# Substitutions in a minibinder against an Aha1-like domain

The binder covers a surface of helices, strands and loops where aromatic and aliphatic side chains lie among charged ones. That surface belongs to a bacterial Activator of Hsp90 ATPase homologue 1/2-like C-terminal domain-containing protein.

Target sequence: MTELVQAIAAHQFSAPAERVFDAWLNPADVRAWLSQPIDDNPGFDVRRVETDPRVGGRFTFSDQREQQEAVHWGYYREIDRPATLEFTWFTSEDEEREDSSVVRLTLSPLPQGCEATIVHSMDERYAQWVEQTARGWTMLMRKIDLAVGGE

Starting minibinder, 70 residues: MTEREEKLAIAREAKILIERVAERDNQGILFYRQMFYIVMQINEENIDDYDLEDMRSMLAYLQDMDKRTQ

Co-folded model of the target and the binder:
């Protein structure tokens, strides 16, 4: 039995749930918010973004690092627009082989906008980093909010 | 300086950088968690299992993150 730990983050978006949901799947949106700097947190030098938004479909994105292009990928497990998106997210072949990194986004409508919750389940080897991972998701959701809220 | 001594020096510096970056910029930990974990596992007992060029690449990336998160 694989022991998992969870990082949990929440964010209230000004945009409606449908728009926020689509921003996770639309390659142009994904590129935009991955590239978005905010405060002292820089954006990524994004090279590729590909999404096949269907259950079992693969997504891939990459960024340029000093020595080479870093590739991230995963597979969609649930797409229930606009309420729930679940996908695996791998940063290494070991994680993919172990099937050990799963992200679940849930969105709840509000009178103005929506509330999002991210639960990222990962191997217990990352337990010391759970708090930092949750703050990372919060920062990422702020970047998404900027990208979609600027409408 | 031997290859082994250089790898150990790289590992020491990389660990310092990880601690600093993780406190200042959580995007690195979110997106590159496996690299962070691997670096923290390197020690005198397993250093010979690691390739010098791979270690140099990890160090360069961490140095770049450290510059960006100041």

Every verdict on binding, like every structure, comes from a computed prediction of the interface rather than a measurement. Substitutions are always in the binder, and each variant is built from and compared with the current lead, initially the starting design.

## 1. Leu30Phe/Arg33Tyr

In binder helix 2, Leu30 rests against target Trp89, Gly136 and Trp137. Binder Arg33 forms a salt bridge with target Glu95, hydrogen-bonds to Ser101 and the Trp89 backbone, and touches Tyr126. Is Leu30Phe/Arg33Tyr a predicted upgrade for binding?

No, it is a large predicted downgrade, with no reliable bound arrangement. Crowding at position 30 or loss of the arginine's polar network could be responsible.

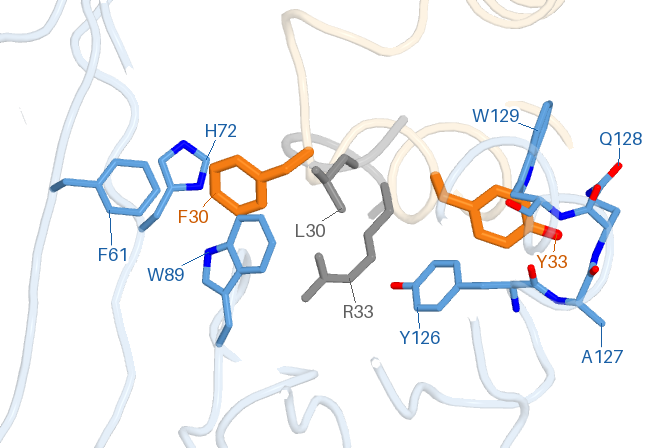
Leu30Phe/Arg33Tyr overlaid on the lead's pose near target Trp89 and Tyr126, with old side chains gray, new ones orange and target residues blue. In every panel, a dashed line is a polar contact in that particular model; only those that persist from model to model count as bonds in the text.

## 2. Phe31Met/Arg33Lys

Binder Phe31, in helix 2, nestles among target Leu34, Phe44, Phe61, His72, Trp89 and Leu140, while Arg33 pairs with target Glu95. True or false: Phe31Met/Arg33Lys is predicted to outperform the current lead.

False: it is expected to underperform badly, and its placement is uncertain. Hydrophobicity and charge are preserved, which suggests that the ring's shape, arginine's forked hydrogen-bonding group, or both matter.

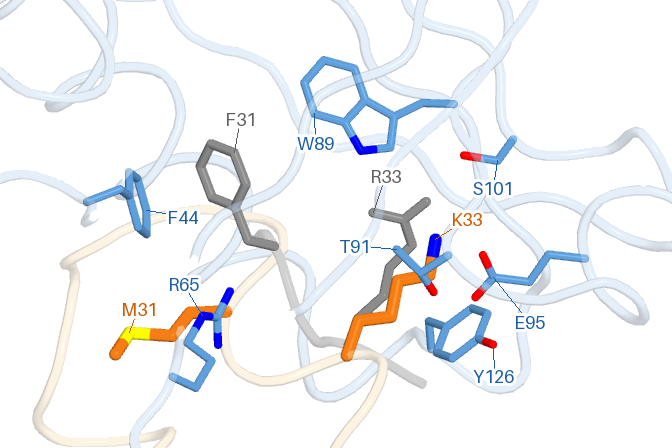
Phe31Met/Arg33Lys with target Phe44, Trp89, Glu95 and Ser101.

## 3. Gln27Arg

Early in helix 2, Gln27 hydrogen-bonds to the backbone of target Gly136 and lies against Met139. Does Gln27Arg leave predicted binding better or worse?

Far worse, and no dependable pose emerges. Arginine may be too long for that hydrogen bond, and it would bring positive charge near target Lys143.

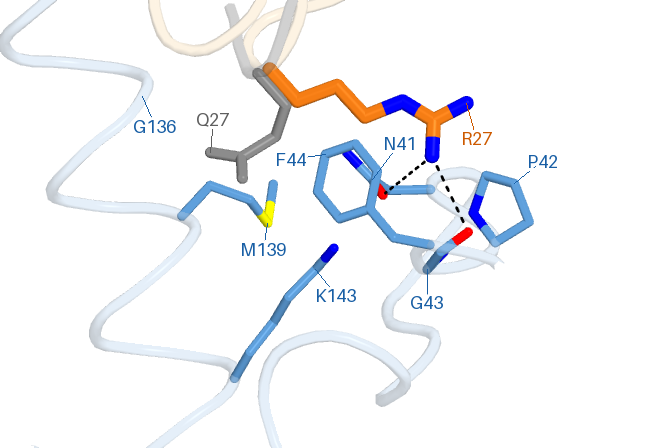
Gln27Arg with target Gly136, Met139 and Lys143.

## 4. Glu23Ala/Leu30Lys

Glu23, in helix 1, only grazes target Gln132, whereas Leu30 meets target Trp89 and Trp137. Assume Glu23Ala/Leu30Lys is introduced. Is binding predicted to drop?

Yes, it is predicted to drop steeply, leaving the contacts unresolved. Burying lysine's charge among tryptophans is the likelier cause, though neither substitution is tested alone.

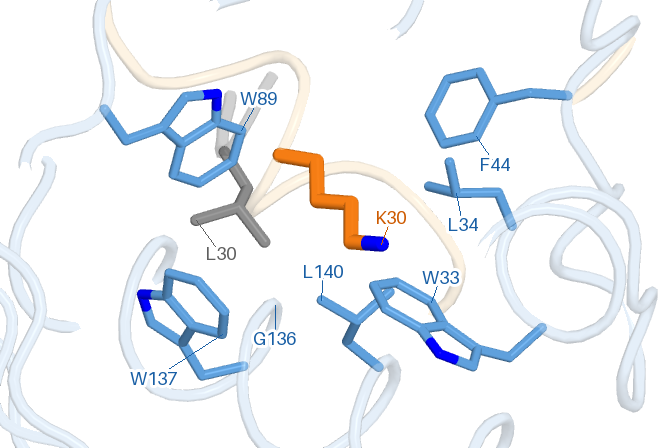
Leu30Lys overlaid on the lead's pose near target Trp89, Gly136 and Trp137.

## 5. Ala60Arg/Tyr61Arg

In helix 3, Ala60 brushes target Glu66 and Tyr61 leans on target Arg65. Is Ala60Arg/Tyr61Arg an upgrade in modelled binding?

No, it is a sideways move, and the lead stays. Arg60 and Arg61 only skim target Glu66 and Gln68, respectively, while binder Gln27 gains a hydrogen bond to target Asn41. This edge of the interface seems tolerant.

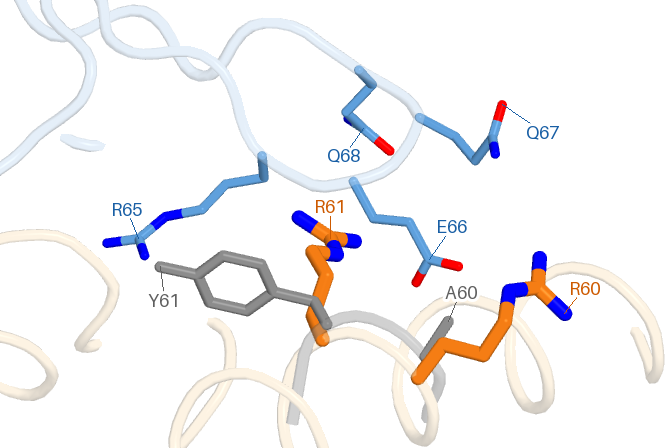
Ala60Arg/Tyr61Arg with target Arg65, Glu66 and Gln68.

## 6. Arg33Lys/Tyr37Asn

Arg33 links target Glu95, Ser101 and Trp89. One turn along, binder Tyr37 covers target Arg125 and Tyr126. True or false: Arg33Lys/Tyr37Asn would beat the current lead in predicted binding.

False: it falls far short and cannot be placed reliably. Both variants containing Lys33 fare badly, hinting that charge alone cannot replace arginine, but each carries another substitution.

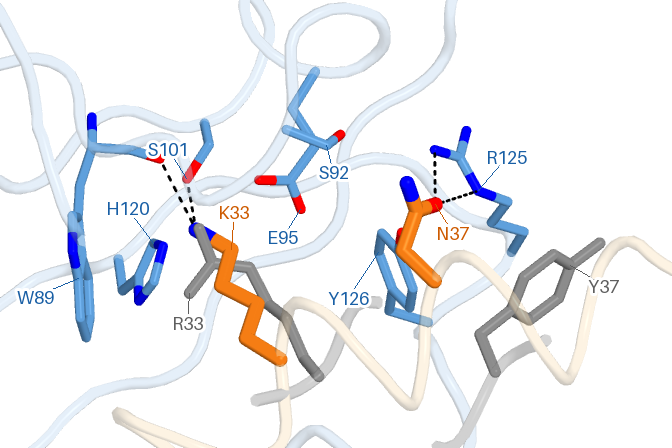
Arg33Lys/Tyr37Asn with target Glu95, Ser101, Arg125 and Tyr126.

## 7. Tyr32Arg

Tyr32, in helix 2, touches target Phe44, Arg65 and His72 and hydrogen-bonds to Asp63. Is computed binding better or worse with Tyr32Arg?

Much worse, with no trustworthy complex. Although arginine could in principle pair with target Asp63, it probably sacrifices ring packing and is repelled by target Arg65.

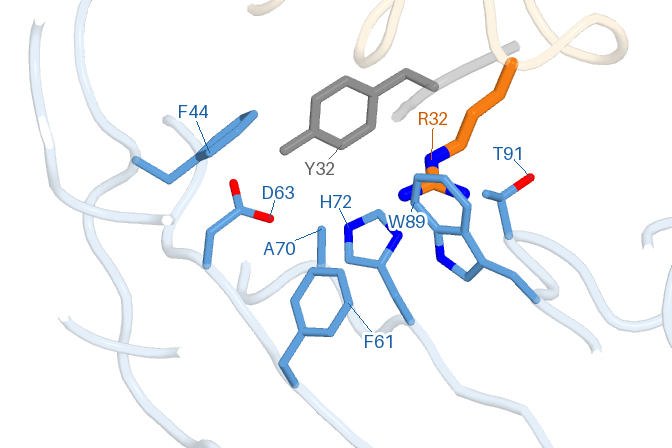
Tyr32Arg overlaid on the lead's pose near target Phe44, Asp63 and His72.

## 8. Asn26Tyr/Phe31Val

Asn26 begins helix 2 against target Gln132 and Arg135, and Phe31 fills the target's aromatic pocket. Suppose Asn26Tyr/Phe31Val is made. Is binding expected to fall?

Yes, it is expected to fall sharply, and the pose becomes uncertain. Valine probably underfills the pocket and suits a helix less well, though the bulkier Tyr26 may contribute.

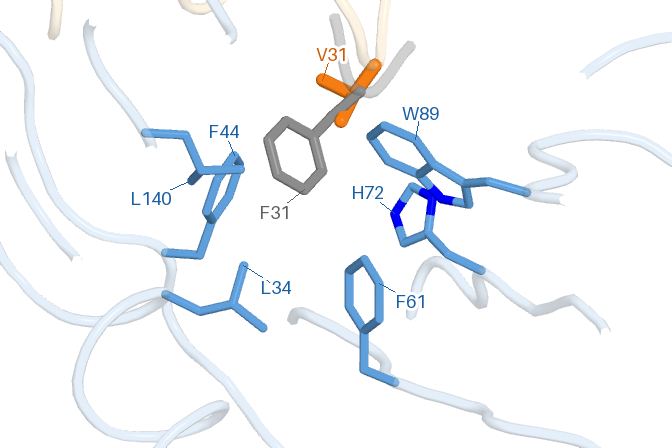
Phe31Val overlaid on the lead's pose near target Phe44, Phe61 and Trp89.

## 9. Ile29Leu/Leu30Trp

In helix 2, Ile29 contacts target Trp129 and Gln132, while Leu30 sits against target Gly136 and nearby tryptophans. Does Ile29Leu/Leu30Trp upgrade predicted binding?

No, it is a severe downgrade, without a credible docking arrangement. Tryptophan may overfill a leucine-sized space, although the altered branching at position 29 could also matter.

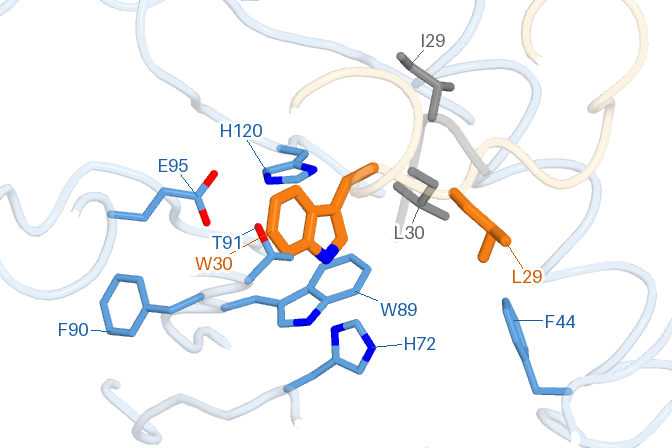
Ile29Leu/Leu30Trp overlaid on the lead's pose near target Phe44, His72 and Trp89.

## 10. Tyr37Gln/Gln70Glu

Tyr37 lies over target Arg125 and Tyr126, and the binder's terminal Gln70 scarcely reaches target Asp40. True or false: Tyr37Gln/Gln70Glu is modelled to outperform the current lead.

False: it is modelled to underperform. Gln37 still touches target Tyr126 and hydrogen-bonds to Gln128 and Trp129, but leaves Arg125. Binder Glu70 has no lasting partner. The new hydrogen bonds may not repay the lost aromatic surface, though the added charge is not tested separately.

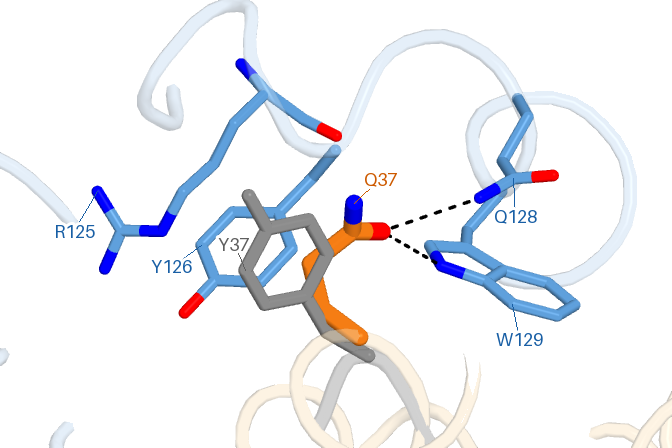
Tyr37Gln with target Arg125, Tyr126, Gln128 and Trp129.

## 11. Phe31His/Gln70Tyr

Phe31 occupies the hydrophobic pocket, while Gln70 makes only glancing contact with target Asp40. Does Phe31His/Gln70Tyr make predicted binding better or worse?

Far worse, and the new contacts cannot be assigned. Histidine keeps a ring but is smaller and more polar, a likelier explanation than the change at the binder's tail.

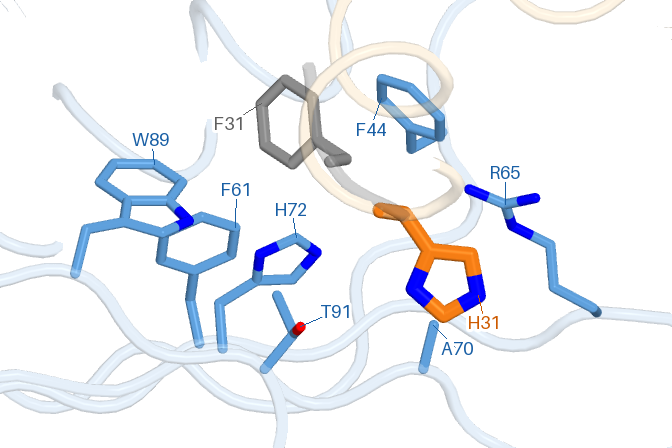
Phe31His with target Phe44, Phe61, His72 and Trp89.

## 12. Gly28Tyr

Gly28, in helix 2, has no persistent contact with the target. Assume Gly28Tyr is introduced. Is binding predicted to drop?

No, it is predicted to rise, and this variant becomes the current lead. Tyr28 reaches target Phe44 and binder Leu30 gains target Thr133, although binder Asn26 loosens from target Gln132 and Arg135. The ring probably covers unused hydrophobic surface, and replacing glycine may steady the helix.

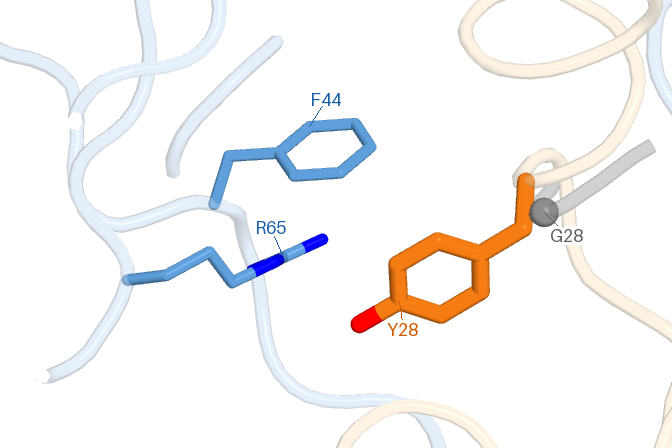
Gly28Tyr with target Phe44 and Arg65.

## 13. Tyr28Pro/Tyr61Val

Tyr28 now meets target Phe44, while Tyr61 rests on target Arg65 and Gln68, hydrogen-bonding to the latter. Is Tyr28Pro/Tyr61Val a predicted upgrade?

No, it is a major downgrade, with no convincing bound pose. Both rings disappear, and proline may also distort this part of helix 2. These effects cannot be separated.

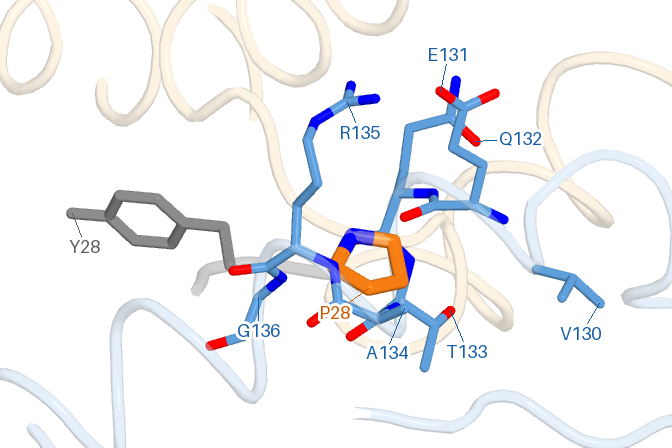
Tyr28Pro overlaid on the lead's pose with target Gln132, Thr133 and Gly136.

## 14. Asn26Pro/Tyr28Trp

Asn26 now only grazes target Asn41, Arg135, Gly136 and Met139, while Tyr28 covers target Phe44. True or false: Asn26Pro/Tyr28Trp would outperform the current lead in computed binding.

True, and both substitutions carry forward. Pro26 settles against target Arg135, Gly136 and Met139, and Trp28 retains target Phe44. Proline often suits a helix's first position, where no backbone NH is needed for helical hydrogen bonding. It may supply rigidity and packing, though Trp28 could share the credit.

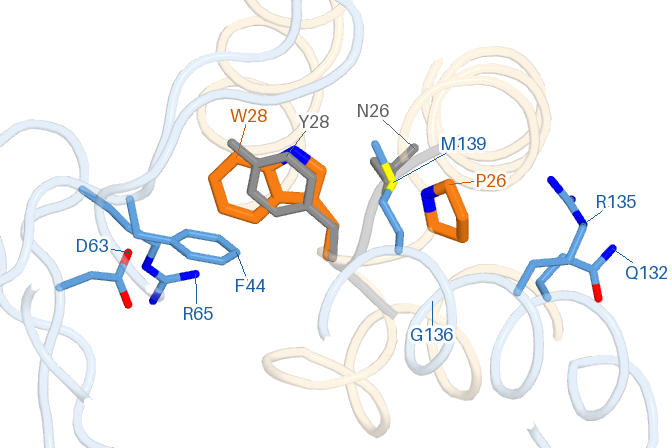
Asn26Pro/Tyr28Trp with target Phe44, Arg135, Gly136 and Met139.

## 15. Phe36Tyr/Thr69Ile

Phe36, in helix 2, lies against target Trp129 and hydrogen-bonds to it through the binder backbone. Thr69, in helix 3, brushes target Asn41. Is predicted binding better or worse after Phe36Tyr/Thr69Ile?

Much worse. Tyr36 still touches and hydrogen-bonds to target Trp129, while Ile69 has no stable partner. Binder Ile18 loses target Trp129, and binder Pro26 loses target Gly136. The added hydroxyl may shift the packing, but the contacts do not clearly explain so large a loss.

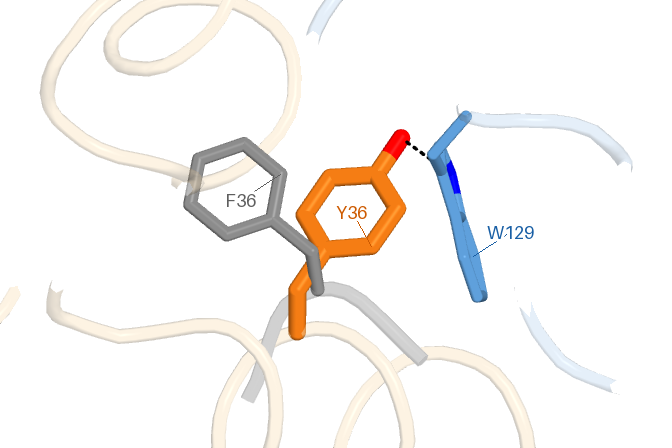
Phe36Tyr with target Trp129.

## 16. Pro26Ile

Pro26 starts helix 2 against target Arg135, Gly136 and Met139. Suppose Pro26Ile is made. Is binding expected to weaken?

Yes, it is expected to weaken greatly. Ile26 keeps target Arg135 and Gly136 but loses Met139, and the backbone of binder Leu30 loses a hydrogen bond to target Trp89. This lone substitution suggests that proline's shape and backbone restraint matter beyond simple hydrophobicity.

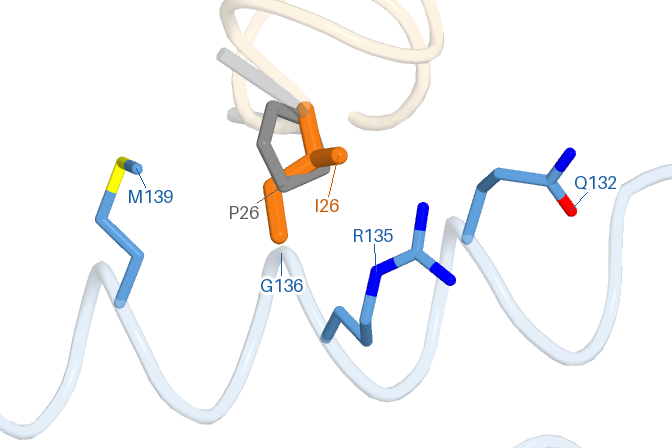
Pro26Ile with target Arg135, Gly136 and Met139.

## 17. Arg24Asn/Ala60Ser

Arg24 ends helix 1 with its backbone hydrogen-bonded to target Asn41, while Ala60 has no regular target contact. Is Arg24Asn/Ala60Ser an upgrade in predicted binding?

No, it is a sideways move, and neither substitution is kept. Asn24 preserves the backbone bond, which needs no particular side chain. Ser60 adds a hydrogen bond to target Glu66, perhaps too exposed to water to help.

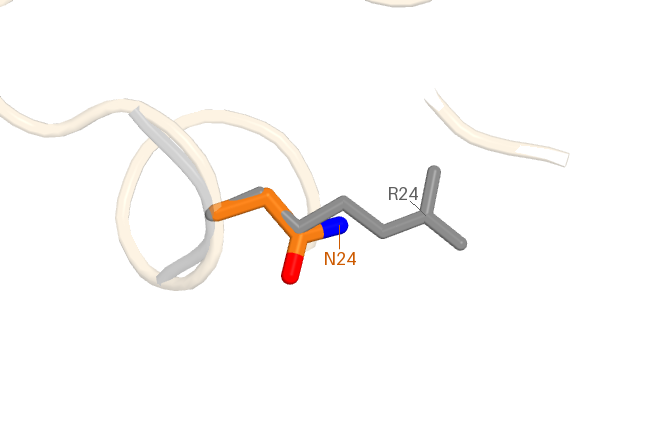
Arg24Asn, with no target residue close enough to be drawn.

## 18. Phe31Ser/Phe36Met

Phe31 sits in the aromatic pocket, and Phe36 rests on target Trp129. True or false: Phe31Ser/Phe36Met is predicted to surpass the current lead.

False: it is predicted to trail far behind. Ser31 hydrogen-bonds to target Arg65 and His72 but abandons Leu34, Phe44, Phe61, Trp89 and Leu140. Met36 still touches target Trp129, so the emptied pocket is the likelier cause.

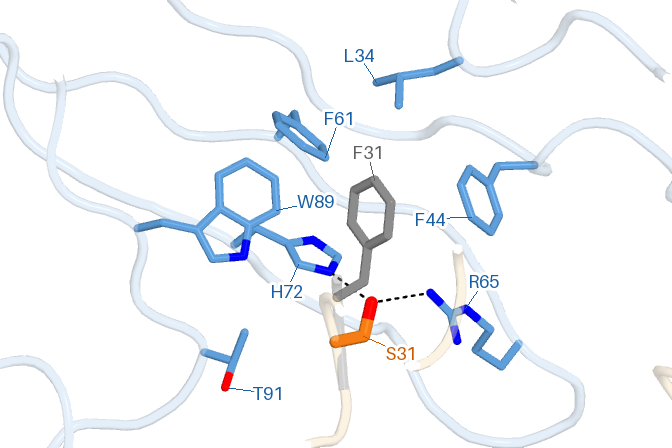
Phe31Ser with target Phe44, Arg65, His72 and Trp89.

## 19. Ala22Leu/Trp28Tyr

Ala22, in helix 1, touches target Trp129, and Trp28 lies against target Phe44. Does Ala22Leu/Trp28Tyr leave modelled binding better or worse?

Better, and this variant becomes the current lead. Leu22 presents a larger side chain to target Trp129, while Tyr28 keeps target Phe44 and adds packing and a hydrogen bond with Arg65. Target Trp129 also gains binder Tyr37 and loses binder Ile18. Fuller hydrophobic contact, the tyrosine hydroxyl, or both could explain the gain.

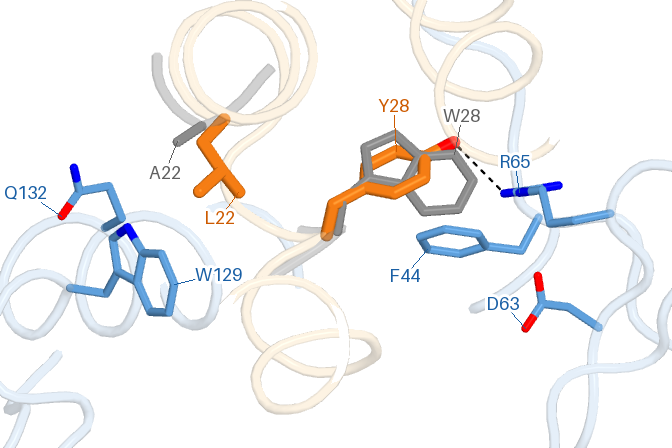
Ala22Leu/Trp28Tyr with target Phe44, Arg65 and Trp129.

## What the target wants from a binder

The best design overall is variant 19. It carries Ala22Leu/Asn26Pro/Gly28Tyr relative to the start and is predicted to bind far better, with a confidently modelled interface.

Final sequence: MTEREEKLAIAREAKILIERVLERDPQYILFYRQMFYIVMQINEENIDDYDLEDMRSMLAYLQDMDKRTQ

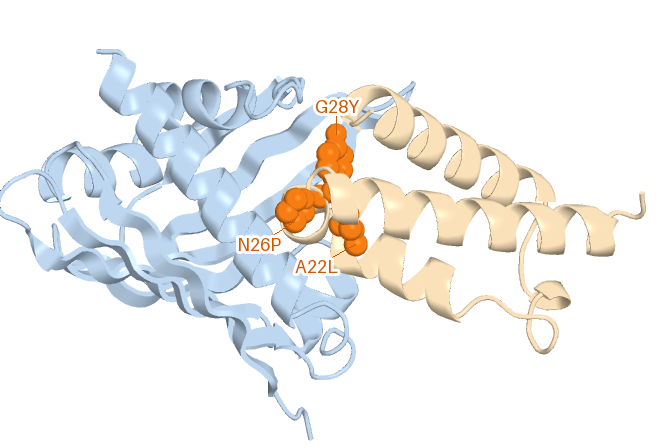
The final complex, with the target pale blue, the binder pale orange and side chains that differ from the start as orange spheres.

The predictions favor an interface carried by binder helix 2. Single substitutions support proline at 26 against target Arg135 and Met139, glutamine at 27 beside target Gly136, an aromatic ring at 28 over target Phe44, and tyrosine at 32 reaching target Asp63.

Paired substitutions point, less directly, to leucine at 30 beside target Trp137, phenylalanine at 31 in the aromatic pocket, and arginine at 33 for target Glu95 and Ser101. They also favor tyrosine at 37 over target Arg125 and Tyr126, with binder Leu22 and Phe36 around target Trp129.

The predictions disfavor arginine at 27 or 32 and isoleucine at 26, along with variants that enlarge or charge position 30, or make position 31 smaller or more polar. Extra hydrogen bonds at the rim bring no evident benefit, whereas well-fitted side chains beside an intact core accompany the predicted gains.